Target, a GyrI-like small molecule binding domain-containing protein from Streptomyces: MRYRIVEKEEFRVVGRKARVPLVHEGGNPAIAGFVRGIGPETLGRITALSDQGPAGIVGVSDRLDPSRAEGTELDYHHGVVTCAEAPEDMDVLAVPAGI

Starting antibody Fv, with heavy (HC) and light (LC) chains each numbered sequentially: VH: QVQLVQSGAEVKKPGSSVKVSCKASGGSIFKQPLGWVRQAPGQGLEWVGSVNHMIGEPNYARKFQGRVTITADKSSNIAYMELTSLRFEDTAVYYCARLMVFEFGDIIIHGYDDMDVWGQGTTVTVSS VL: QSALTQPPSASGSPGQSVTISCTGTYNDSKYGKFVSWYQQHAGKVPKLMIFENSRRPSGVPDRFSGSKSGNTASLTVSGLQAEDEADYYCSSYDIKDQEIVFGGGTKLTVL

The predicted pose of the binder on its target:
Amino acid sequence: MRYRIVEKEEFRVVGRKARVPLVHEGGNPAIAGFVRGIGPETLGRITALSDQGPAGIVGVSDRLDPSRAEGTELDYHHGVVTCAEAPEDMDVLAVPAGI
Amino acid sequence: QVQLVQSGAEVKKPGSSVKVSCKASGGSIFKQPLGWVRQAPGQGLEWVGSVNHMIGEPNYARKFQGRVTITADKSSNIAYMELTSLRFEDTAVYYCARLMVFEFGDIIIHGYDDMDVWGQGTTVTVSS
Amino acid sequence: QSALTQPPSASGSPGQSVTISCTGTYNDSKYGKFVSWYQQHAGKVPKLMIFENSRRPSGVPDRFSGSKSGNTASLTVSGLQAEDEADYYCSSYDIKDQEIVFGGGTKLTVL
Repeated sequence: MRYRIVEKEEFRVVGRKARVPLVHEGGNPAIAGFVRGIGPETLGRITALSDQGPAGIVGVSDRLDPSRAEGTELDYHHGVVTCAEAPEDMDVLAVPAGI
Repeated sequence: QVQLVQSGAEVKKPGSSVKVSCKASGGSIFKQPLGWVRQAPGQGLEWVGSVNHMIGEPNYARKFQGRVTITADKSSNIAYMELTSLRFEDTAVYYCARLMVFEFGDIIIHGYDDMDVWGQGTTVTVSS
Repeated sequence: QSALTQPPSASGSPGQSVTISCTGTYNDSKYGKFVSWYQQHAGKVPKLMIFENSRRPSGVPDRFSGSKSGNTASLTVSGLQAEDEADYYCSSYDIKDQEIVFGGGTKLTVL
């Protein structure tokens, strides 16, 4: 099921990203390992930037291979939705306004 | 449409365990986070825990840490919540609920605080 | 212990407006800046009515509105109808402890 934020202005997801393989079934070990590798100090800095909905840490998938085949790569972002300026040492995904 | 159908009512003795199931249809629980909420008789809603099965990292309310385990079976599309060392105050209706997902093109954003699809609830009674 | 405080009850007559408050510390690092509201009729499952302080899911009537100012979120039910009699819960994400938190609930009675 899909649900869109059609009324939301342009926003950013700020956090850390990793290039990971797409896994159709079960948990993604690359994502889990990546998330476990984010230290608590860095996670706290990311969390403090949360100022838009959905609140808190979100997972975001982007730059998927058009085939969506198992094992193709995507960018996984572990971060917060925010309108604040991103620190220079963090990864940023800019999301255009609208649909 | 995602629909969540939960297992039937349970009567348990203090000190035992209960495992409540939540079957999803119309969508994969492994692409969306799932939360568990309970409600004791005449009381309010209480969050138990959530998991994004895509990354496999559950998050439990501190009150339940050490007593709750949330798991899922990918092939059946069923999630489970197990609560151990049951006490009389664990008597409640236990709900599974899907956390909202926001999609824009190929970008998928998972929220962890808004539950838009709820199971029908499973009554767990702890009685001697 | 819940950090989201709601009045235990509220009431109004048909056609009136009723506002339910939810007080917490939304503007610091403990909680996210957004509040959701759930409606629960007796014996029924909760239903999401408001998210992100003021947005309505599809199918929720526009007489339900939400707002937030400082440390208080509000759910307003205008044009009160008999079917609005229910329990109402606010909810927010505790960023520090990474937990979903609910208020204690408000029983809305339509007189």

None of these binders was made or assayed, so every structure and binding effect here is a computed prediction.

## Variant 1: HC 55, 100 and 109

With HC I55P, M100G and I109V, predicted binding was essentially unchanged. Ile55 in CDR-H2 had rested on target Ile31 and Tyr76, and Met100 in CDR-H3 on target Tyr3; their replacements only grazed these partners. Further along CDR-H3, Ile109 had reached target Phe11, Pro54, Val58 and Val60, while valine kept just Val60. The contacts did not explain why so much packing could go unmissed, and the starting design remained the running best.

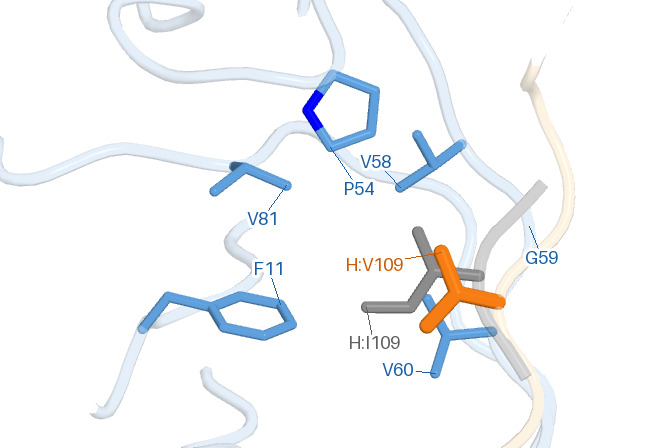
HC I109V near target Phe11, Pro54, Val58 and Val60, with the old side chain gray, the new one orange and target residues blue. These views use one predicted model apiece and draw its polar contacts as dashes; a bond that most other predictions lack is treated as absent in the text.

## Variant 2: HC 98 and LC 95

HC R98I with LC I95W left the modelled interaction about as strong as before. HC Ile98 gave up the arginine's contact with target Met1. In CDR-L3, the broader tryptophan kept target Thr47 and added Gly56, but HC His110 lost its backbone hydrogen bond to target Gly59. Gains and losses may have cancelled, and neither swap was kept.

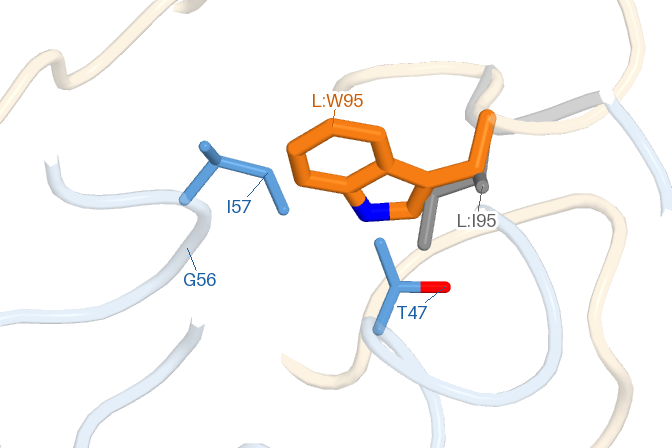
LC I95W beside target Thr47 and Gly56, with the old binder laid onto the new pose.

## Variant 3: HC 55, 108 and 109

Combining HC I55T, I108V and I109P gave a poorer predicted binder. No reliable pose emerged, leaving only the old contacts to reason from. HC Ile108 and His110 had hydrogen-bonded through their backbones to Ser61 and Gly59 of a target strand. A proline between them could have distorted that pairing, while threonine offered less hydrophobic surface to target Ile31 and Tyr76. The set was dropped.

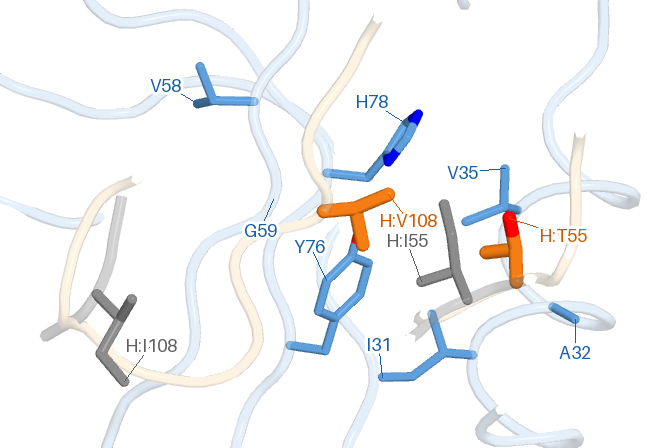
HC I55T and I108V near target Ile31, Gly59 and Tyr76, with the variant laid onto the earlier pose.

## Variant 4: HC 31, 104 and 109

The variant carrying HC K31S, F104V and I109V was predicted to bind much more tightly and became the running best. Neither residue at HC 31 made steady contact. Phe104 had spread over target Val95, Pro96, Gly98 and Ile99, whereas valine held only Gly98, and HC Val109 sat on target Val58 and Val60.

Meanwhile, HC Phe102 moved from target Pro54 onto Lys8 and Phe11, and LC Glu52 gained a salt bridge to Lys8. Smaller side chains perhaps let CDR-H3 settle differently, though no single swap could be credited, and I109V had also appeared in the neutral variant 1.

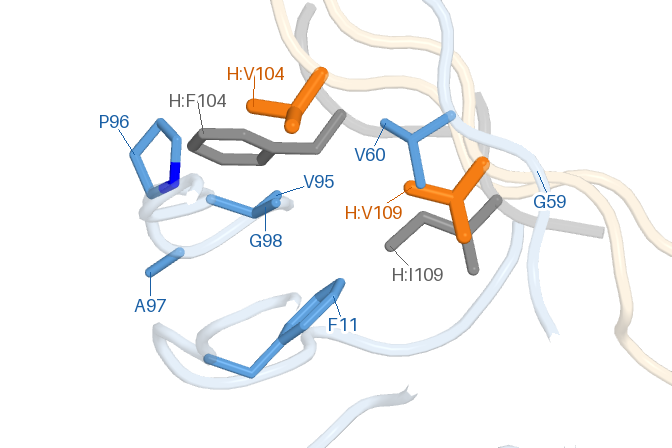
HC I109V and F104V with target Phe11, Val60, Val95, Pro96 and Gly98.

## Variant 5: HC 54, 109 and 111

HC M54F, V109W and G111M made the modelled interaction far weaker, with no dependable pose. Met54 in CDR-H2 had packed on target Tyr76 and formed a backbone hydrogen bond to Asn28. HC Val109 had lain against the target strand, with Gly111 brushing target Pro54, Ala55, Ile57 and Val58. Enlarging all three plausibly crowded the interface, and the swaps were discarded.

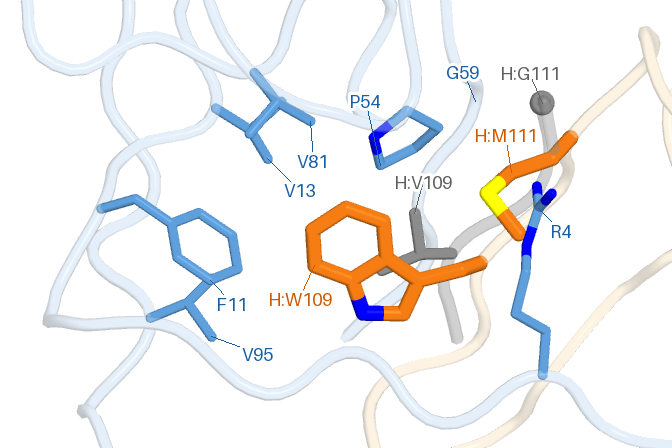
HC V109W and G111M near target Phe11, Pro54, Gly59 and Val95.

## Variant 6: LC 34, 55 and 93

LC F34M, R55G and Y93D yielded what was expected to be a weaker binder. Phe34 in CDR-L1 had covered target Gln52 and Gly53, but methionine kept only Gly53. LC Asp93 scarcely reached target Ala55, where tyrosine had packed. Glycine in CDR-L2 erased the arginine's hydrogen bond to the target Glu7 backbone, its packing on Lys8 and its salt bridge to Glu9. Any of these losses could have mattered, and the running best stood.

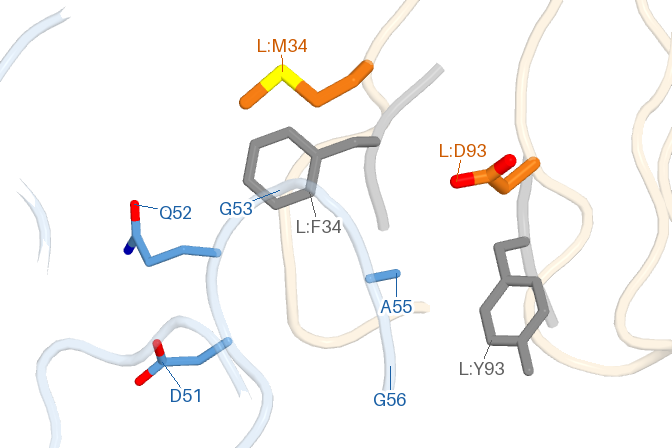
LC F34M and Y93D along target Gln52, Gly53 and Ala55.

## Variant 7: HC 56 and 112

Predicted binding became much weaker with HC G56D and Y112L, so neither was retained. HC 56 made no steady contact before or after, and leucine still packed on target Pro54 as tyrosine had. The contacts explained little. An aromatic ring may have suited the proline's face better, or CDR-H2 may have needed glycine's backbone freedom.

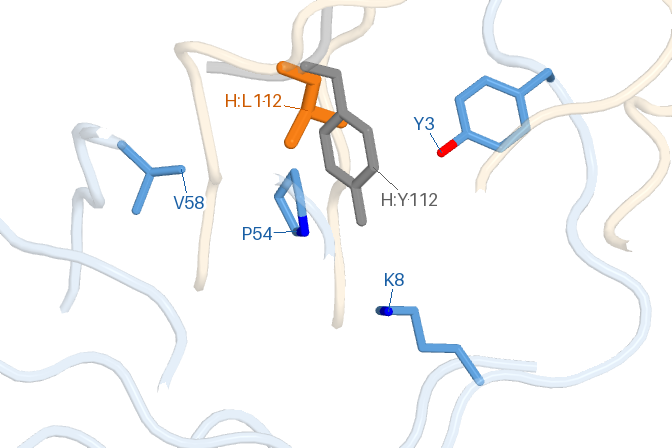
HC Y112L near target Tyr3, Lys8, Pro54 and Val58.

## Variant 8: HC 32 and 102

HC Q32H and F102Y produced a better predicted binder, which took over as the running best. Position 32 in CDR-H1 had no steady target partner either way. Tyr102 kept the phenylalanine's packing on target Lys8 and Phe11, added Ile5, and hydrogen-bonded to the Gly98 backbone. A hydroxyl that finds a partner while the ring stays packed was an appealing explanation, although Q32H could have contributed indirectly.

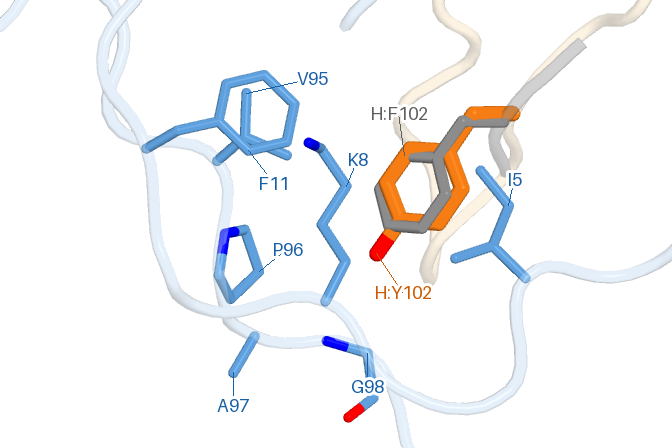
HC F102Y among target Ile5, Lys8, Phe11 and Gly98.

## Variant 9: HC 104 and LC 55

After HC V104W and LC R55W, the design was predicted to bind far more weakly. HC Trp104 touched much more than valine had, covering target Lys8, Phe11 and Val95 through Gly98, but HC Tyr102 lost its hydrogen bond to Gly98. LC Trp55 merely skimmed target Glu7, forfeiting the arginine's hydrogen bond and its packing on Lys8. The extra surface apparently could not replace those polar contacts, and both swaps were left behind.

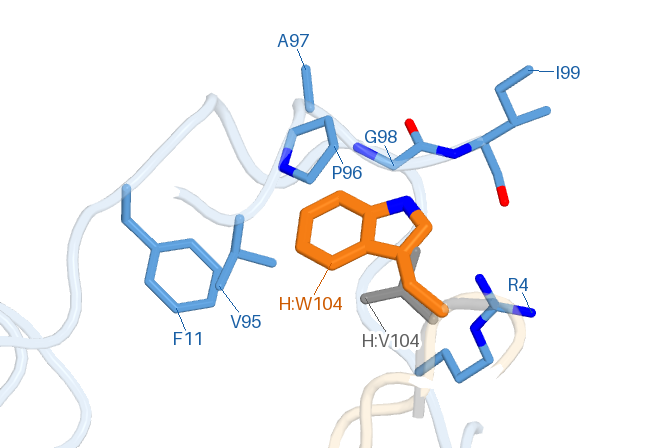
HC V104W beside target Phe11 and the stretch from Val95 to Ile99.

## Variant 10: HC 111 and LC 58

Pairing HC G111L with LC S58G gave a much poorer predicted binder, leaving the running best in place. The leucine packed on target Pro54, which glycine had only brushed, yet HC Met100, Tyr102 and Tyr112 all lost target Ile5. LC 58 shed only faint contacts with target Tyr3 and Arg4. As with methionine in variant 5, a large side chain at HC 111 may have pushed the loop out of place.

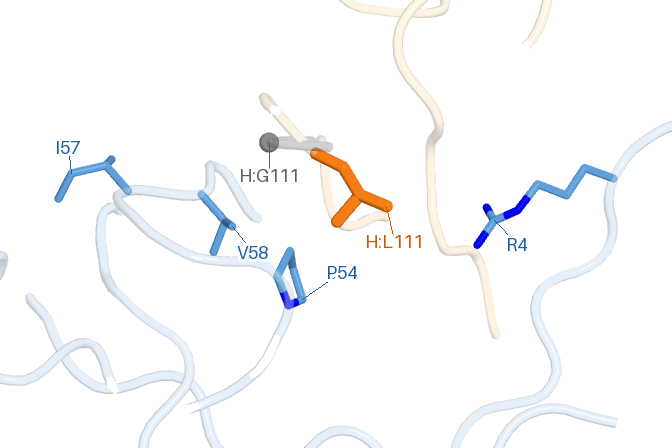
HC G111L near target Pro54, Ile57 and Val58.

## Variant 11: HC 103 and 107, LC 52

HC E103Y and I107H, together with LC E52F, were expected to make a far weaker binder. The pose was too uncertain to read new contacts from. HC Glu103 had formed salt bridges with target Arg2 and Arg68, and LC Glu52 with target Lys8, which neutral aromatics could not reproduce. Histidine was also a more polar substitute for HC Ile107, which had packed on target Asp62 and Val95. None was carried forward.

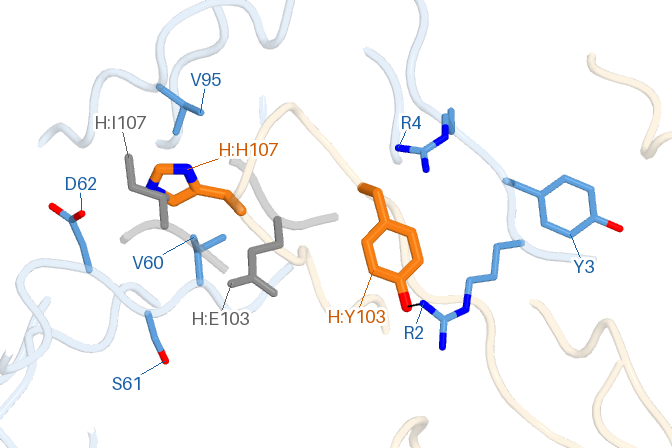
HC I107H and E103Y with target Arg2, Asp62 and Val95.

## Variant 12: HC 100 and LC 31

The modelled interaction grew stronger with HC M100F and LC Y31K, making this the running best. HC Phe100 packed on target Tyr3, whereas methionine had by then been resting on Ile5. LC Lys31 gave up the tyrosine's packing on target Thr47 and barely reached Ser50, while LC Arg55 regained its salt bridge to target Glu9. Either the aromatic pairing or that bridge might have helped, though the tolerance of glycine in variant 1 argued against HC 100 being essential.

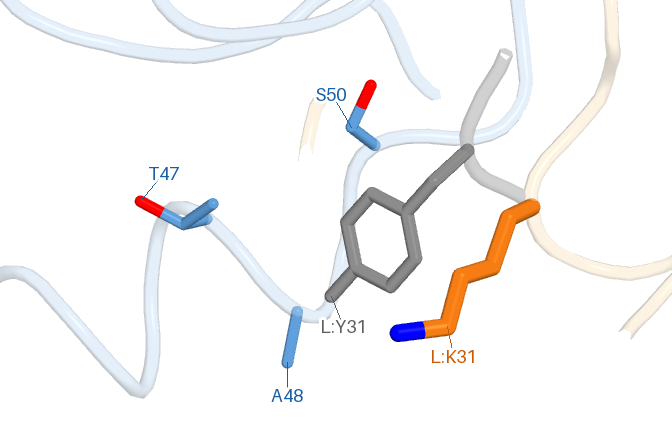
LC Y31K near target Thr47, Ala48 and Ser50.

## Variant 13: HC 112, LC 57 and 98

HC Y112L, this time with LC P57L and Q98K, led to much weaker predicted binding. HC Leu112 slipped off target Pro54 and only grazed Ile57. LC Leu57 just reached target Arg4, LC 98 stayed out of steady contact, and LC Arg55 stopped packing on target Lys8. A second decline with Y112L, among different companions, suggested that the tyrosine mattered. The running best was unchanged.

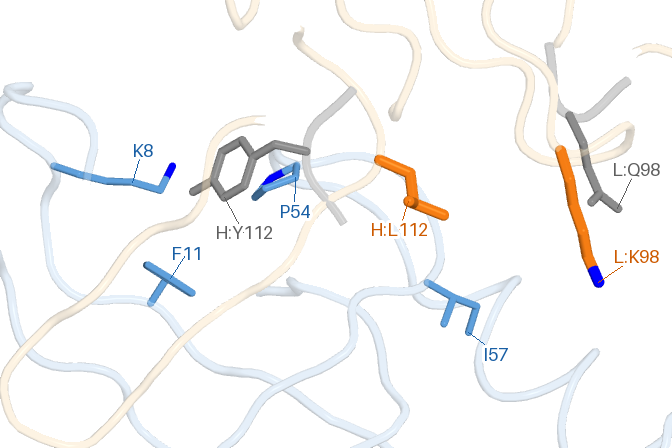
HC Y112L and LC Q98K, with target Lys8, Phe11, Pro54 and Ile57.

## Variant 14: HC 52 and 57

Swapping in HC N52D and E57V gave about the same predicted affinity, and the pair was not adopted. Neither CDR-H2 position held a steady target contact before or after. Target Arg68 traded its salt bridge with HC Glu103 for one with HC Asp106, suggesting that either nearby acid could serve it.

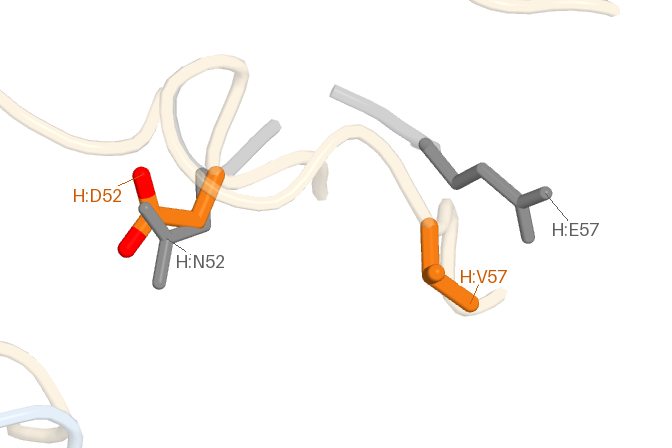
HC E57V and N52D, with no target residue close enough to be drawn.

## Variant 15: HC 112 and 116, LC 58

A variant with HC Y112D, HC D116G and LC S58G was a far poorer predicted binder and was set aside. HC Asp112 left target Pro54 and only skirted Ala55 and Ile57, a nonpolar patch ill suited to a carboxylate. HC 116 had no steady contact, and LC 58 lost just a light touch on target Arg4. Losing the tyrosine was the likeliest cause, although the two glycines could have loosened their loops.

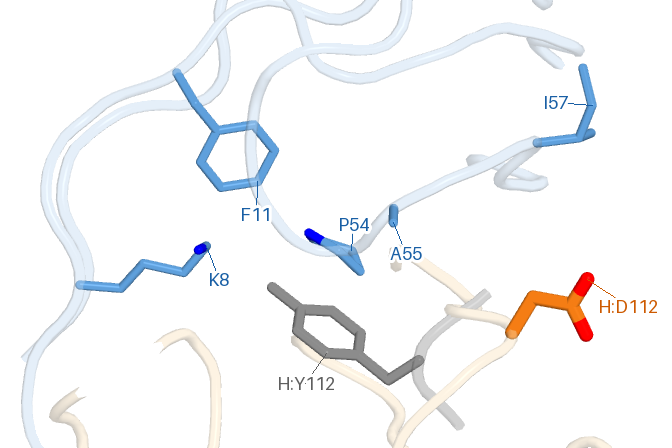
HC Y112D near target Pro54, Ala55 and Ile57.

## Variant 16: HC 108 and 109, LC 56

With HC I108P, HC V109I and LC R56H, the modelled interaction weakened sharply. Proline has no amide hydrogen, and HC 108 lost its backbone hydrogen bond to target Ser61, packing on Tyr3 instead. The pose shifted, and HC Tyr102 lost its hold on target Phe11 and Gly98. HC Ile109 recovered target Phe11 and Pro54, while LC 56 lost a marginal contact with target Ile5. Disrupted strand pairing seemed the best explanation, and the swaps were not kept.

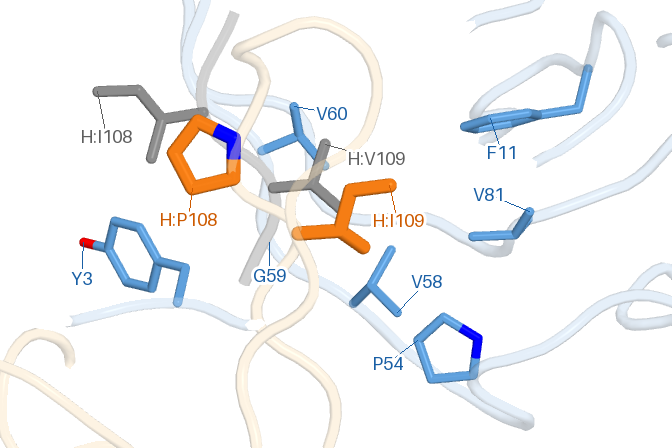
HC V109I and I108P with target Tyr3, Phe11, Pro54 and Val58 to Val60.

## Variant 17: HC 102 and 112

HC Y102V and Y112T were predicted to make the design bind more weakly. HC Val102 packed on target Tyr3 and Phe11, but lost Lys8 and the hydrogen bond to Gly98. HC Thr112 exchanged packing on target Pro54 for a hydrogen bond to the Ala55 backbone. These short side chains probably could not make up for the two rings, and the running best held.

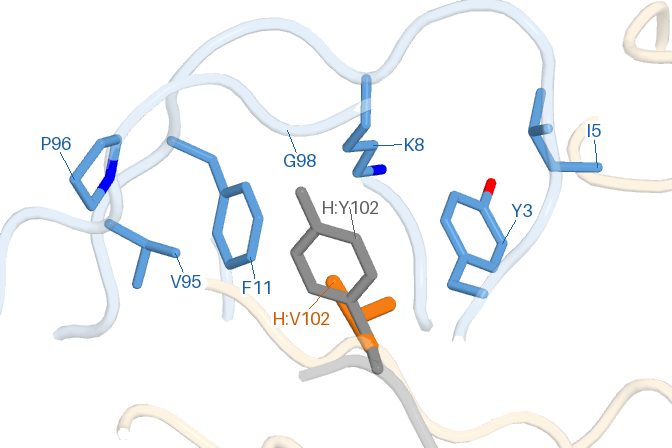
HC Y102V among target Tyr3, Lys8, Phe11 and Gly98.

## What the predictions favor

Variant 12 was the best overall, with a confidently modelled interface and much tighter predicted binding than the start. It carried HC K31S, Q32H, M100F, F102Y, F104V and I109V, plus LC Y31K.

Final sequence: VH: QVQLVQSGAEVKKPGSSVKVSCKASGGSIFSHPLGWVRQAPGQGLEWVGSVNHMIGEPNYARKFQGRVTITADKSSNIAYMELTSLRFEDTAVYYCARLFVYEVGDIIVHGYDDMDVWGQGTTVTVSS VL: QSALTQPPSASGSPGQSVTISCTGTYNDSKKGKFVSWYQQHAGKVPKLMIFENSRRPSGVPDRFSGSKSGNTASLTVSGLQAEDEADYYCSSYDIKDQEIVFGGGTKLTVL

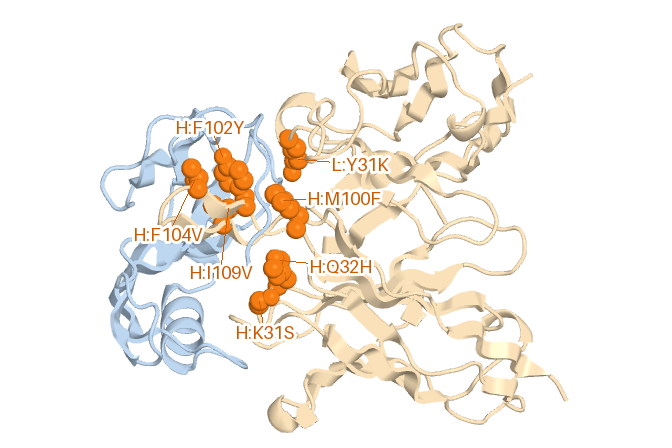
The whole final complex, with the target pale blue, the binder pale orange and side chains that differ from the start as orange spheres.

Because swaps always came in groups, individual preferences remain inferences. The predictions favor a CDR-H3 whose backbone pairs with target Gly59 and Ser61 through HC 110 and 108, with a modest aliphatic residue at HC 109 on target Val58 and Val60, and isoleucine at HC 107 against target Val95. Around that core they favor valine at HC 104, glycine at HC 111, and aromatics at HC 100 on target Tyr3, HC 102 on target Lys8 and Phe11, and HC 112 on target Pro54. Tyrosine at HC 102 can also hydrogen-bond to target Gly98.

At the edges, they favor acids at HC 103 for target Arg2 and Arg68 and at LC 52 for target Lys8, with arginine at LC 55 for target Glu7 and Glu9. LC Phe34 and Tyr93 cover the target loop from Asp51 to Ala55, and HC Met54 holds target Asn28 and Tyr76. They disfavor proline at HC 108 or 109, large side chains at HC 104, 109 or 111, replacing HC Tyr112 with a nonaromatic residue, and trading charged partners for hydrophobic bulk.